# Lysines, phenylalanines and a binder loop: designing against IscA

In one strand of this target sits a lysine that asks two things of a binder at once. Its charged end calls for an acid, while its long carbon chain and exposed backbone offer a neighbor something to lie against and hydrogen-bond with. The target is IscA from Bacillota, a protein that helps assemble iron-sulfur clusters, and the binder is a helical miniprotein of 80 residues. Every structure and every ranking described here was computed; nothing was measured in a laboratory, so whether any of these designs truly binds is unknown.

Target sequence: MIVITEKAINFLNKKGRREVIIEYPEYRASCECAFVQVPEIFAKKPKTEENYCKTVVDGVEVFLSKQVALPAENDVTIDLDSFLGIKSLTVSGFKSED

Starting binder: SREERRKILELIRKLKRMKKNNLDDRKFYNILKEMSELDINVDEDEVDSIFEKWKRSNRDEKKFVIDVLIRVAYKELKEQ

Backbone model:
Amino acid sequence: MIVITEKAINFLNKKGRREVIIEYPEYRASCECAFVQVPEIFAKKPKTEENYCKTVVDGVEVFLSKQVALPAENDVTIDLDSFLGIKSLTVSGFKSED
Amino acid sequence: SREERRKILELIRKLKRMKKNNLDDRKFYNILKEMSELDINVDEDEVDSIFEKWKRSNRDEKKFVIDVLIRVAYKELKEQ
């Protein structure tokens, strides 16, 4: 299940964005240390929807890459992190210890 | 837009130069204001607070802050 925090919704509303993409980051071919990858989140609409599953959560269109498997036993959380007041949209709940 | 992407790229270039050369407080403040005006994850009402924390930071901490801003700016570039 995908949940989105009020902080993340407010951030997206302030930027005038209602779409997010959750997908694995694209790596350059030379990275051998990519044994464990976690999905990232971007506040944008995909160019084409064919590689994504679309769902709506609290008025936000969430485009989940078909390569990303939702965990069966816990929620995926879209949240807003703040470092010294510098904001960053985050996604968590995937296997972070791997 | 192309113009916004160009401005974001210019911001990234400024941040990278600052990291390599010197950690000038005035230049950092101007970059924060520009990021706020472009709505790049820095709220206008927090600019002064962020700047005060920057001034108290040591060299390594300031370099880390610059890395965070570069990452946030690249992320925004991808979202444009």

That lysine is K87. Around it the target presents more positive charge, in K14, K15 and R17, and greasy surface, in F11, F42, F83 and I86. In the starting model, the binder meets this site with a loop (D39, N41, D43), part of helix 3 (E46, I50, K53) and one side of helix 4 (F64 to E79). The starting design is the first incumbent, and each variant is compared with the incumbent of its moment.

## The binder's loop and the end of helix 4

The first variant carried L9M, in helix 1. Predicted affinity held steady, and the incumbent stayed. L9 had no lasting contact with the target, and neither did M9. Both side chains are nonpolar and similar in size, so a quiet result is unsurprising for a residue away from the interface.

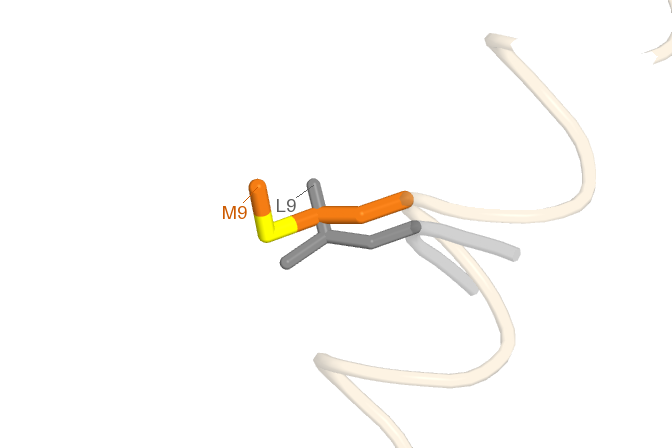
Close-up of L9M, with the old side chain in gray and the new one in orange; target residues would be blue, but none is close enough to be drawn. Dashes in these pictures mark polar contacts in a single prediction; the discussion ignores those that don't recur across predictions.

Next came N41Q in the loop together with E79R near the end of helix 4. The pair is predicted to diminish binding severely, so neither change was kept. N41 had been busy: it touched F11 and K87, its side chain hydrogen-bonded to K15 and to the backbone of K87, and its own backbone paired with that of K87. E79 had formed a salt bridge with R17, rested against F42 and A43, and hydrogen-bonded to the backbone of A43. Neither new side chain could be placed reliably in the model. Putting a positive charge where an acid had faced R17 probably hurt, but the two changes cannot be separated here.

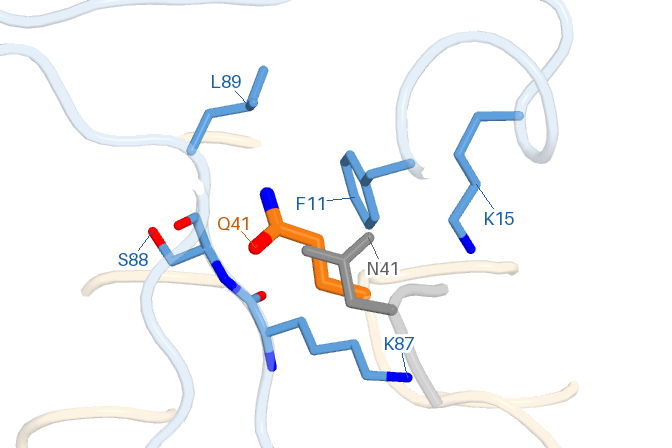
Close-up of N41Q, with target residues F11, K15, K87, S88 and L89.

N41M was then paired with V72I, a change on helix 4. This variant ranked far worse, and the incumbent stayed. M41 still lay against K87, but the contact with F11 and the hydrogen bonds of N41 were gone. I72 grazed I86, much as V72 had grazed I86 and K87. Elsewhere, E76 and E79 both lost their salt bridges with R17. Methionine's side chain cannot replace the hydrogen bonds of an amide, which is a likely part of the loss, though V72I may have added to it.

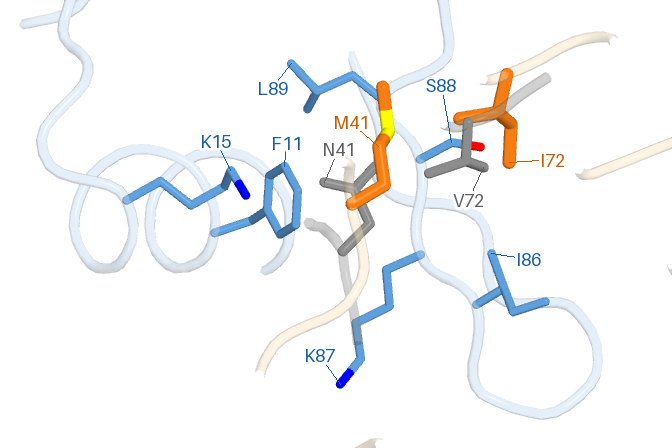
Close-up of N41M and V72I, with target residues F11, K15, I86, K87, S88 and L89.

E79L tested the end of helix 4 alone. It is predicted to be very harmful, and E79 was retained. The acid's salt bridge with R17 and its hydrogen bond to the backbone of A43 had no counterpart that the model could show with confidence, since L79 had no dependable position. Leucine is nonpolar and can do neither job, which probably accounts for much of the drop. Because this change stood alone, the cost belongs to position 79.

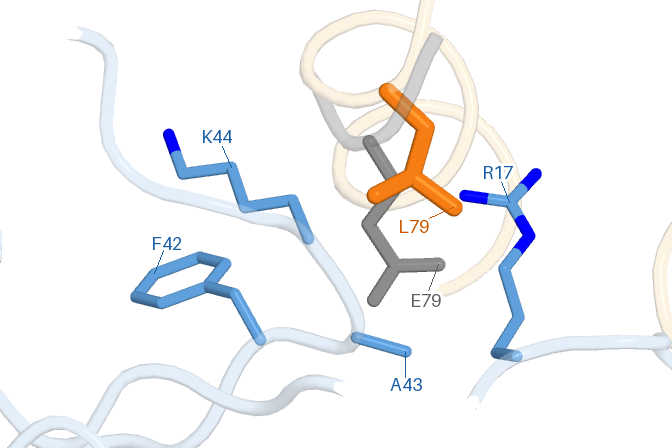
Close-up of E79L, with target residues R17, F42, A43 and K44.

## F83, and the loop beside K15

F64H and Y74E, both on helix 4, were made together. Predicted affinity rose, and the variant became the new incumbent, carrying both changes forward. F64 had rested against the target's F83, and H64 did the same. Residue 74 had no lasting contact before or after. Histidine is also aromatic, which may explain why the contact with F83 survived, but the contacts do not show where the gain came from or which change supplied it.

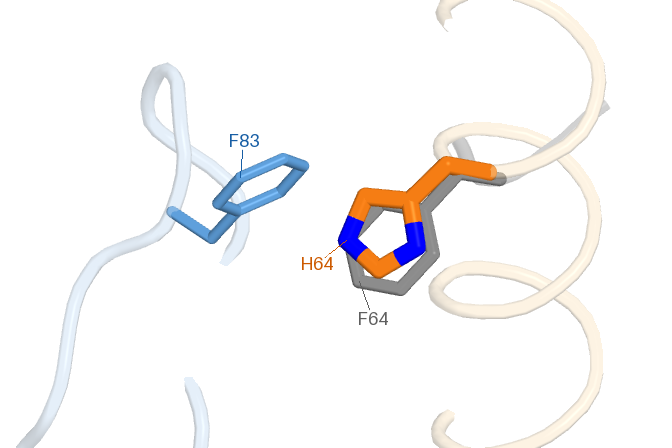
Close-up of F64H, with target residue F83.

I40V, in the loop between D39 and N41, trimmed a side chain by one carbon. It ranked better, and V40 joined H64 and E74 in the incumbent. I40 had made no lasting contact; V40 came just close enough to brush K15. Next door, D39 gained a salt bridge with K14 while its backbone kept the hydrogen bond to K15. The smaller side chain may let this stretch of loop settle more comfortably against the target's lysines.

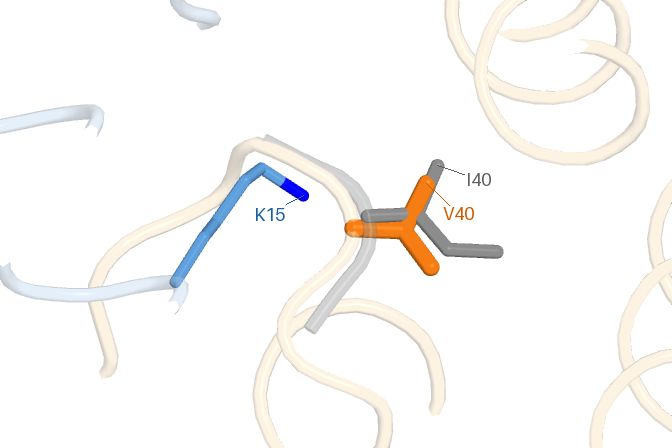
Close-up of I40V, with target residue K15.

V72M returned to helix 4, this time as a single change. It is expected to hurt binding badly, so V72 stayed. On paper the new residue did more: V72 had only grazed I86 and K87, whereas M72 lay firmly against I86 and S88. D43 also picked up a salt bridge with K87. Yet D39 lost its salt bridge with K14, and V68 lost its contact with I86. The longer methionine probably crowded its surroundings, buying its own contact at its neighbors' expense.

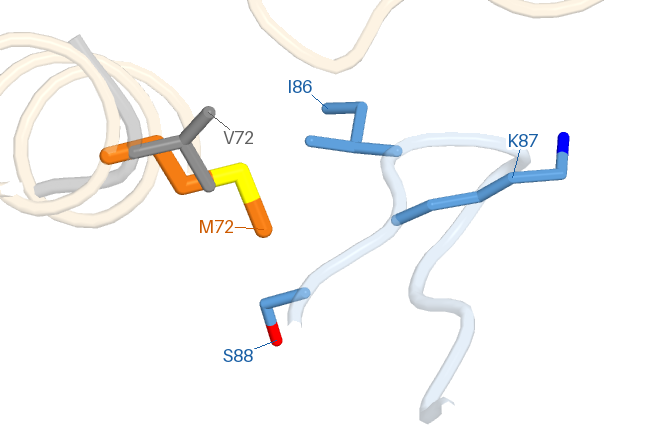
Close-up of V72M, with target residues I86, K87 and S88.

## The acid on helix 3, and the helices behind it

E46D, on helix 3, was combined with E10N on helix 1. The pair is predicted to be harmless, with no real change in rank, and the incumbent stood. E46 had formed a salt bridge with K87, and D46 formed one too. Aspartate is one carbon shorter but carries the same charge, which seems to be enough here. Residue 10 had no lasting contact with the target in either form.

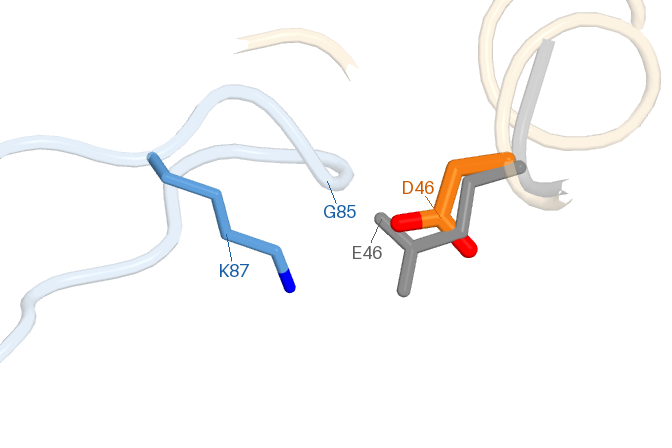
Close-up of E46D, with target residues G85 and K87.

K7R and E10N then altered two charged positions on helix 1. Predicted binding was essentially unchanged, and neither was adopted. None of the side chains involved, old or new, made a lasting contact with the target. K7R also keeps its positive charge, so little at the interface had reason to shift.

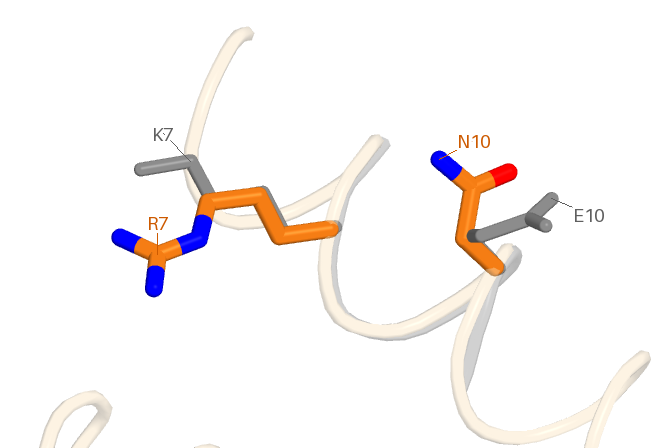
Close-up of K7R and E10N, with no target residue close enough to be drawn.

D25P placed a proline in helix 2. The computed ranking barely moved, and D25 remained. Neither residue touched the target. Proline often disrupts a helix when it falls in the middle of one, so the neutral result is worth noting, but the contacts do not say how the fold accommodated it.

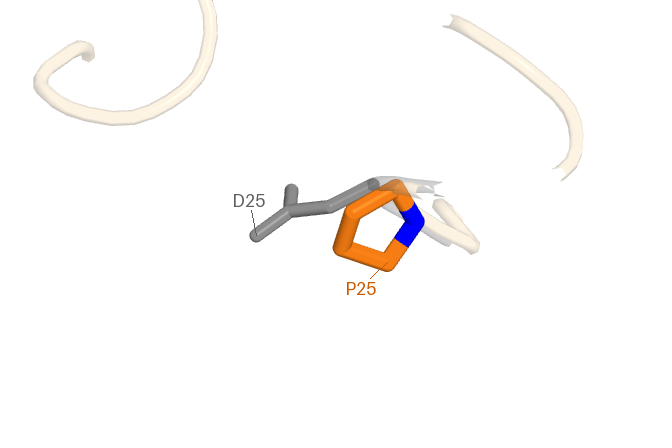
Close-up of D25P, with no target residue close enough to be drawn.

## Helix 4 against R17 and I86

E76D shortened an acid on helix 4 by one carbon. It ranked worse, a plain loss rather than a collapse, and E76 was kept. E76 had formed salt bridges with both K15 and R17; D76 held only the one with K15. Its neighbor E79 lost its salt bridge with R17 as well. The charge was unchanged, so reach is the likely problem: the same shortening that looked harmless at position 46 appears to cost something here.

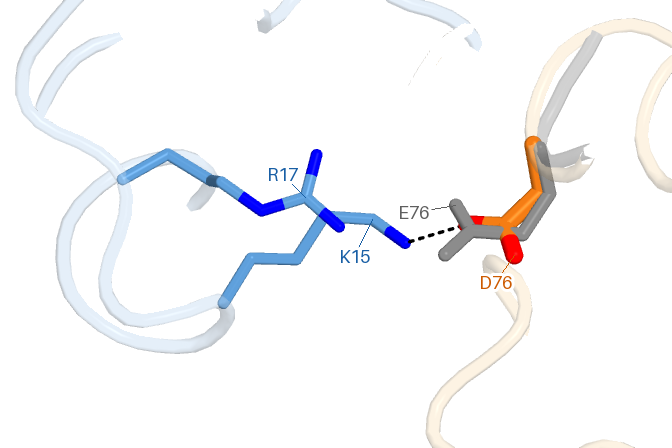
Close-up of E76D, with target residues K15 and R17.

L69W put a large aromatic side chain in the middle of helix 4. Predicted affinity fell steeply, and L69 stayed. L69 had rested against I86, and W69 still did. Around it, D43 gained a salt bridge with K87 and V65 reached L84, but D39's backbone lost its hydrogen bond to K15 and V68 lost I86. Tryptophan is much bulkier than leucine, and the likeliest reading is that it kept its own contact while disturbing the fit around it.

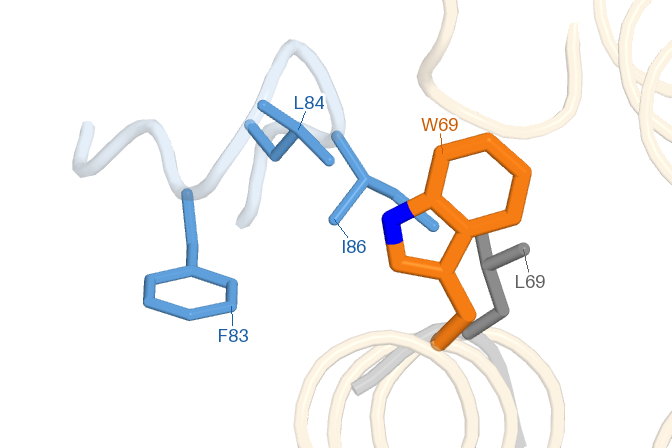
Close-up of L69W, with target residues F83, L84 and I86.

V40I and E76K came as a pair, the first undoing an earlier change and the second reversing a charge. Together they are predicted to be strongly harmful, and both were dropped. I40 no longer brushed K15. K76 sat near K15 and R17, positive facing positive, where E76 had formed salt bridges. D39 exchanged its salt bridge with K14 for one with K15, V65 gained F83, V68 lost I86, and E79 lost R17. Repulsion around K76 is a probable contributor, but the pairing leaves the share of V40I unknown.

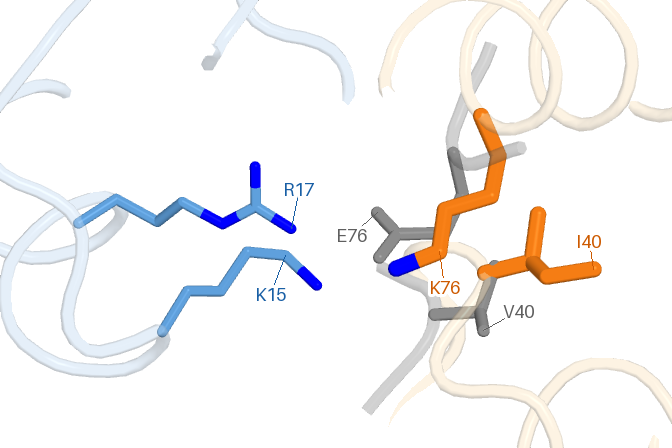
Close-up of E76K and V40I, with target residues K15 and R17.

E10N was also tried by itself. It made no meaningful difference to predicted binding, and the incumbent stayed. Residue 10 again touched nothing on the target, though the model no longer showed D39's salt bridge with K14. That is a useful caution: this salt bridge can vanish without any change in rank, so its presence or absence should not be read as the verdict on a design.

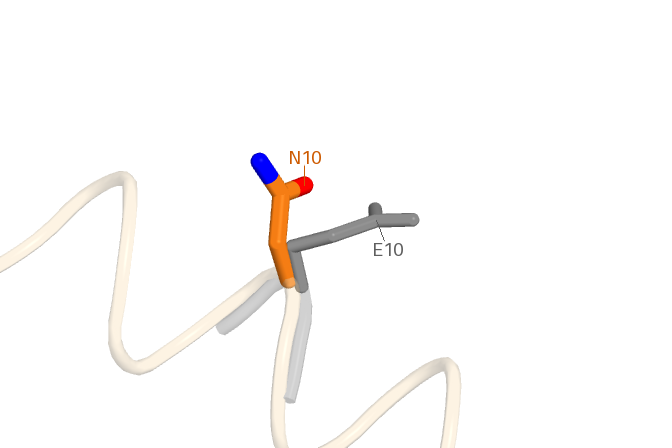
Close-up of E10N, with no target residue close enough to be drawn.

## Helix 3 near G85, and the loop once more

I50W enlarged a nonpolar residue on helix 3. The variant ranked far worse, and I50 was retained. I50 had lain against G85, a residue with no side chain of its own; the model gave W50 no trustworthy placement. Tryptophan's extra bulk probably does not fit in the space isoleucine occupies.

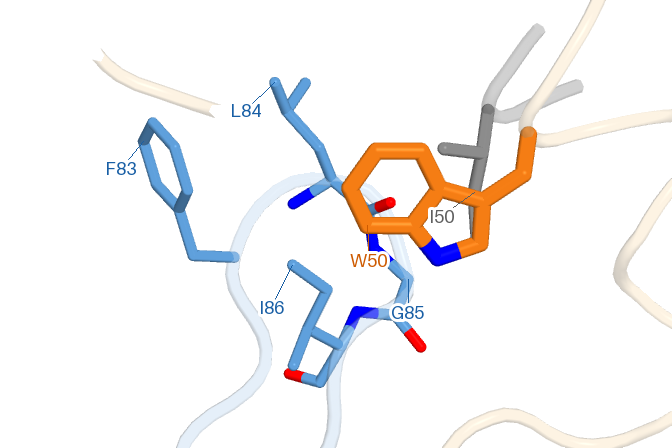
Close-up of I50W, with target residues F83, L84, G85 and I86.

N41D and K75I struck the loop and helix 4 together. The combination is expected to hurt a great deal, and the incumbent held. D41 kept F11 and formed a salt bridge with K15, but the contacts of N41 with K87, hydrogen bonds included, disappeared. I75 still touched F42, yet K75's hydrogen bonds to the backbones of I41 and L89 were gone, as isoleucine has no polar group to make them. New salt bridges, from D43 to K87 and from E79 to K15, did not make up for this, and D39 lost its links to K14 and K15. How the blame divides is unclear.

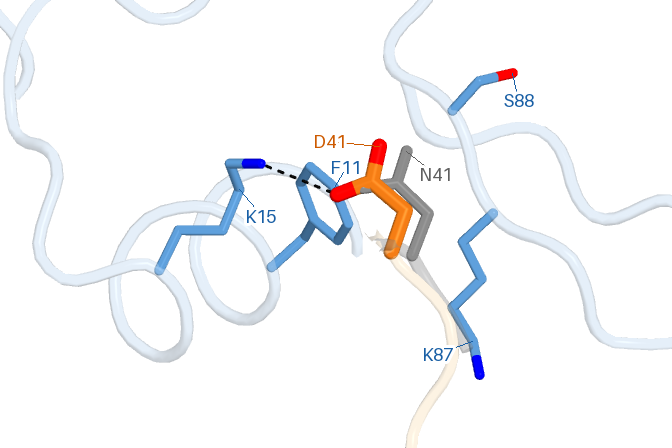
Close-up of N41D, with target residues F11, K15, K87 and S88.

V40W and Q80E joined a large loop residue to a new acid at the end of the chain. Predicted binding was much weaker, and neither was taken up. W40 lost the light touch on K15, and E80 lost the slight contact Q80 had made with R17. D43 gained a salt bridge with K87, while D39 lost K14 and V68 lost I86. The size of tryptophan in this tight stretch of loop is a reasonable suspect, but the pair was never split.

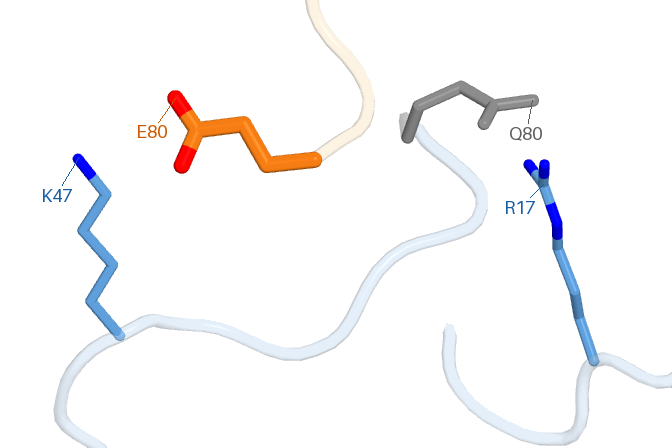
Close-up of Q80E, with target residues R17 and K47.

K20A, on helix 1, was paired with K53Q on helix 3. The variant ranked level with the incumbent, which remained in place. Residue 20 had no lasting contact in either form. K53 had lain along L84, and Q53 did likewise. Both are long, flexible side chains, so the contact with L84 may depend more on their length than on lysine's charge.

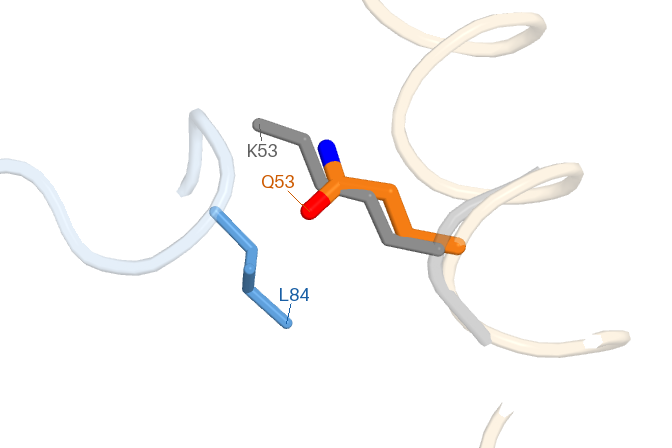
Close-up of K53Q, with target residue L84.

## The assembled interface

The overall best is therefore the starting design with F64H, Y74E and I40V, and it ranked far better than the design it came from.

Final binder: SREERRKILELIRKLKRMKKNNLDDRKFYNILKEMSELDVNVDEDEVDSIFEKWKRSNRDEKKHVIDVLIRVAEKELKEQ

Its modelled interface is confident and largely that of the start. H64 takes over the contact with F83, and D39 adds a salt bridge with K14.

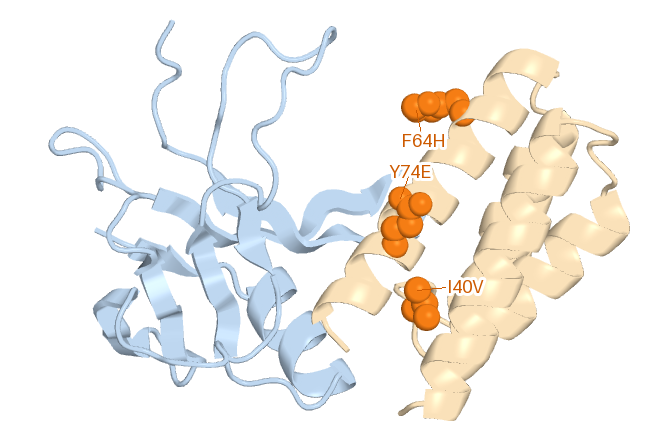
The whole final complex, with the target in pale blue, the binder in pale orange and the side chains that differ from the start as orange spheres.

## What this target wants from a binder

The predictions favor a binder that answers the target's positive charges with well-placed acids. At position 79 a glutamate looks close to essential: it meets R17 and the backbone of A43, and leucine alone was very costly. Position 76 also favors glutamate, whose length reaches both K15 and R17; aspartate was worse, and lysine did badly in company with another change. Position 46, facing K87, seems less particular, since aspartate served about as well as glutamate.

Around K87, the predictions favor asparagine at position 41, which combines contact with hydrogen bonding. Glutamine, methionine and aspartate all coincided with large losses, though each arrived with a second change, so the case is strong but not isolated. Beside it, valine at position 40 was better than isoleucine when tested alone, and tryptophan there fared badly in a pair. Lysine at 75, which reaches backbone on the target and lies against F42, is worth keeping, with the same reservation.

The greasy patch favors a snug fit over sheer size. Leucine at 69, isoleucine at 50 and valine at 72 each outranked a bulkier or longer replacement tested alone, even where the newcomer made more contact of its own. An aromatic residue at 64 suits F83, and histidine can fill that role, although its separate benefit is unproven. Position 53 appears to accept either lysine or glutamine against L84.

What to avoid, then, is positive charge facing K15 and R17, nonpolar side chains where the target's backbone needs a hydrogen-bonding partner, and extra bulk along helices 3 and 4. Changes on the helices away from the target were mostly neutral in these predictions, which makes those positions a freer place to adjust other properties.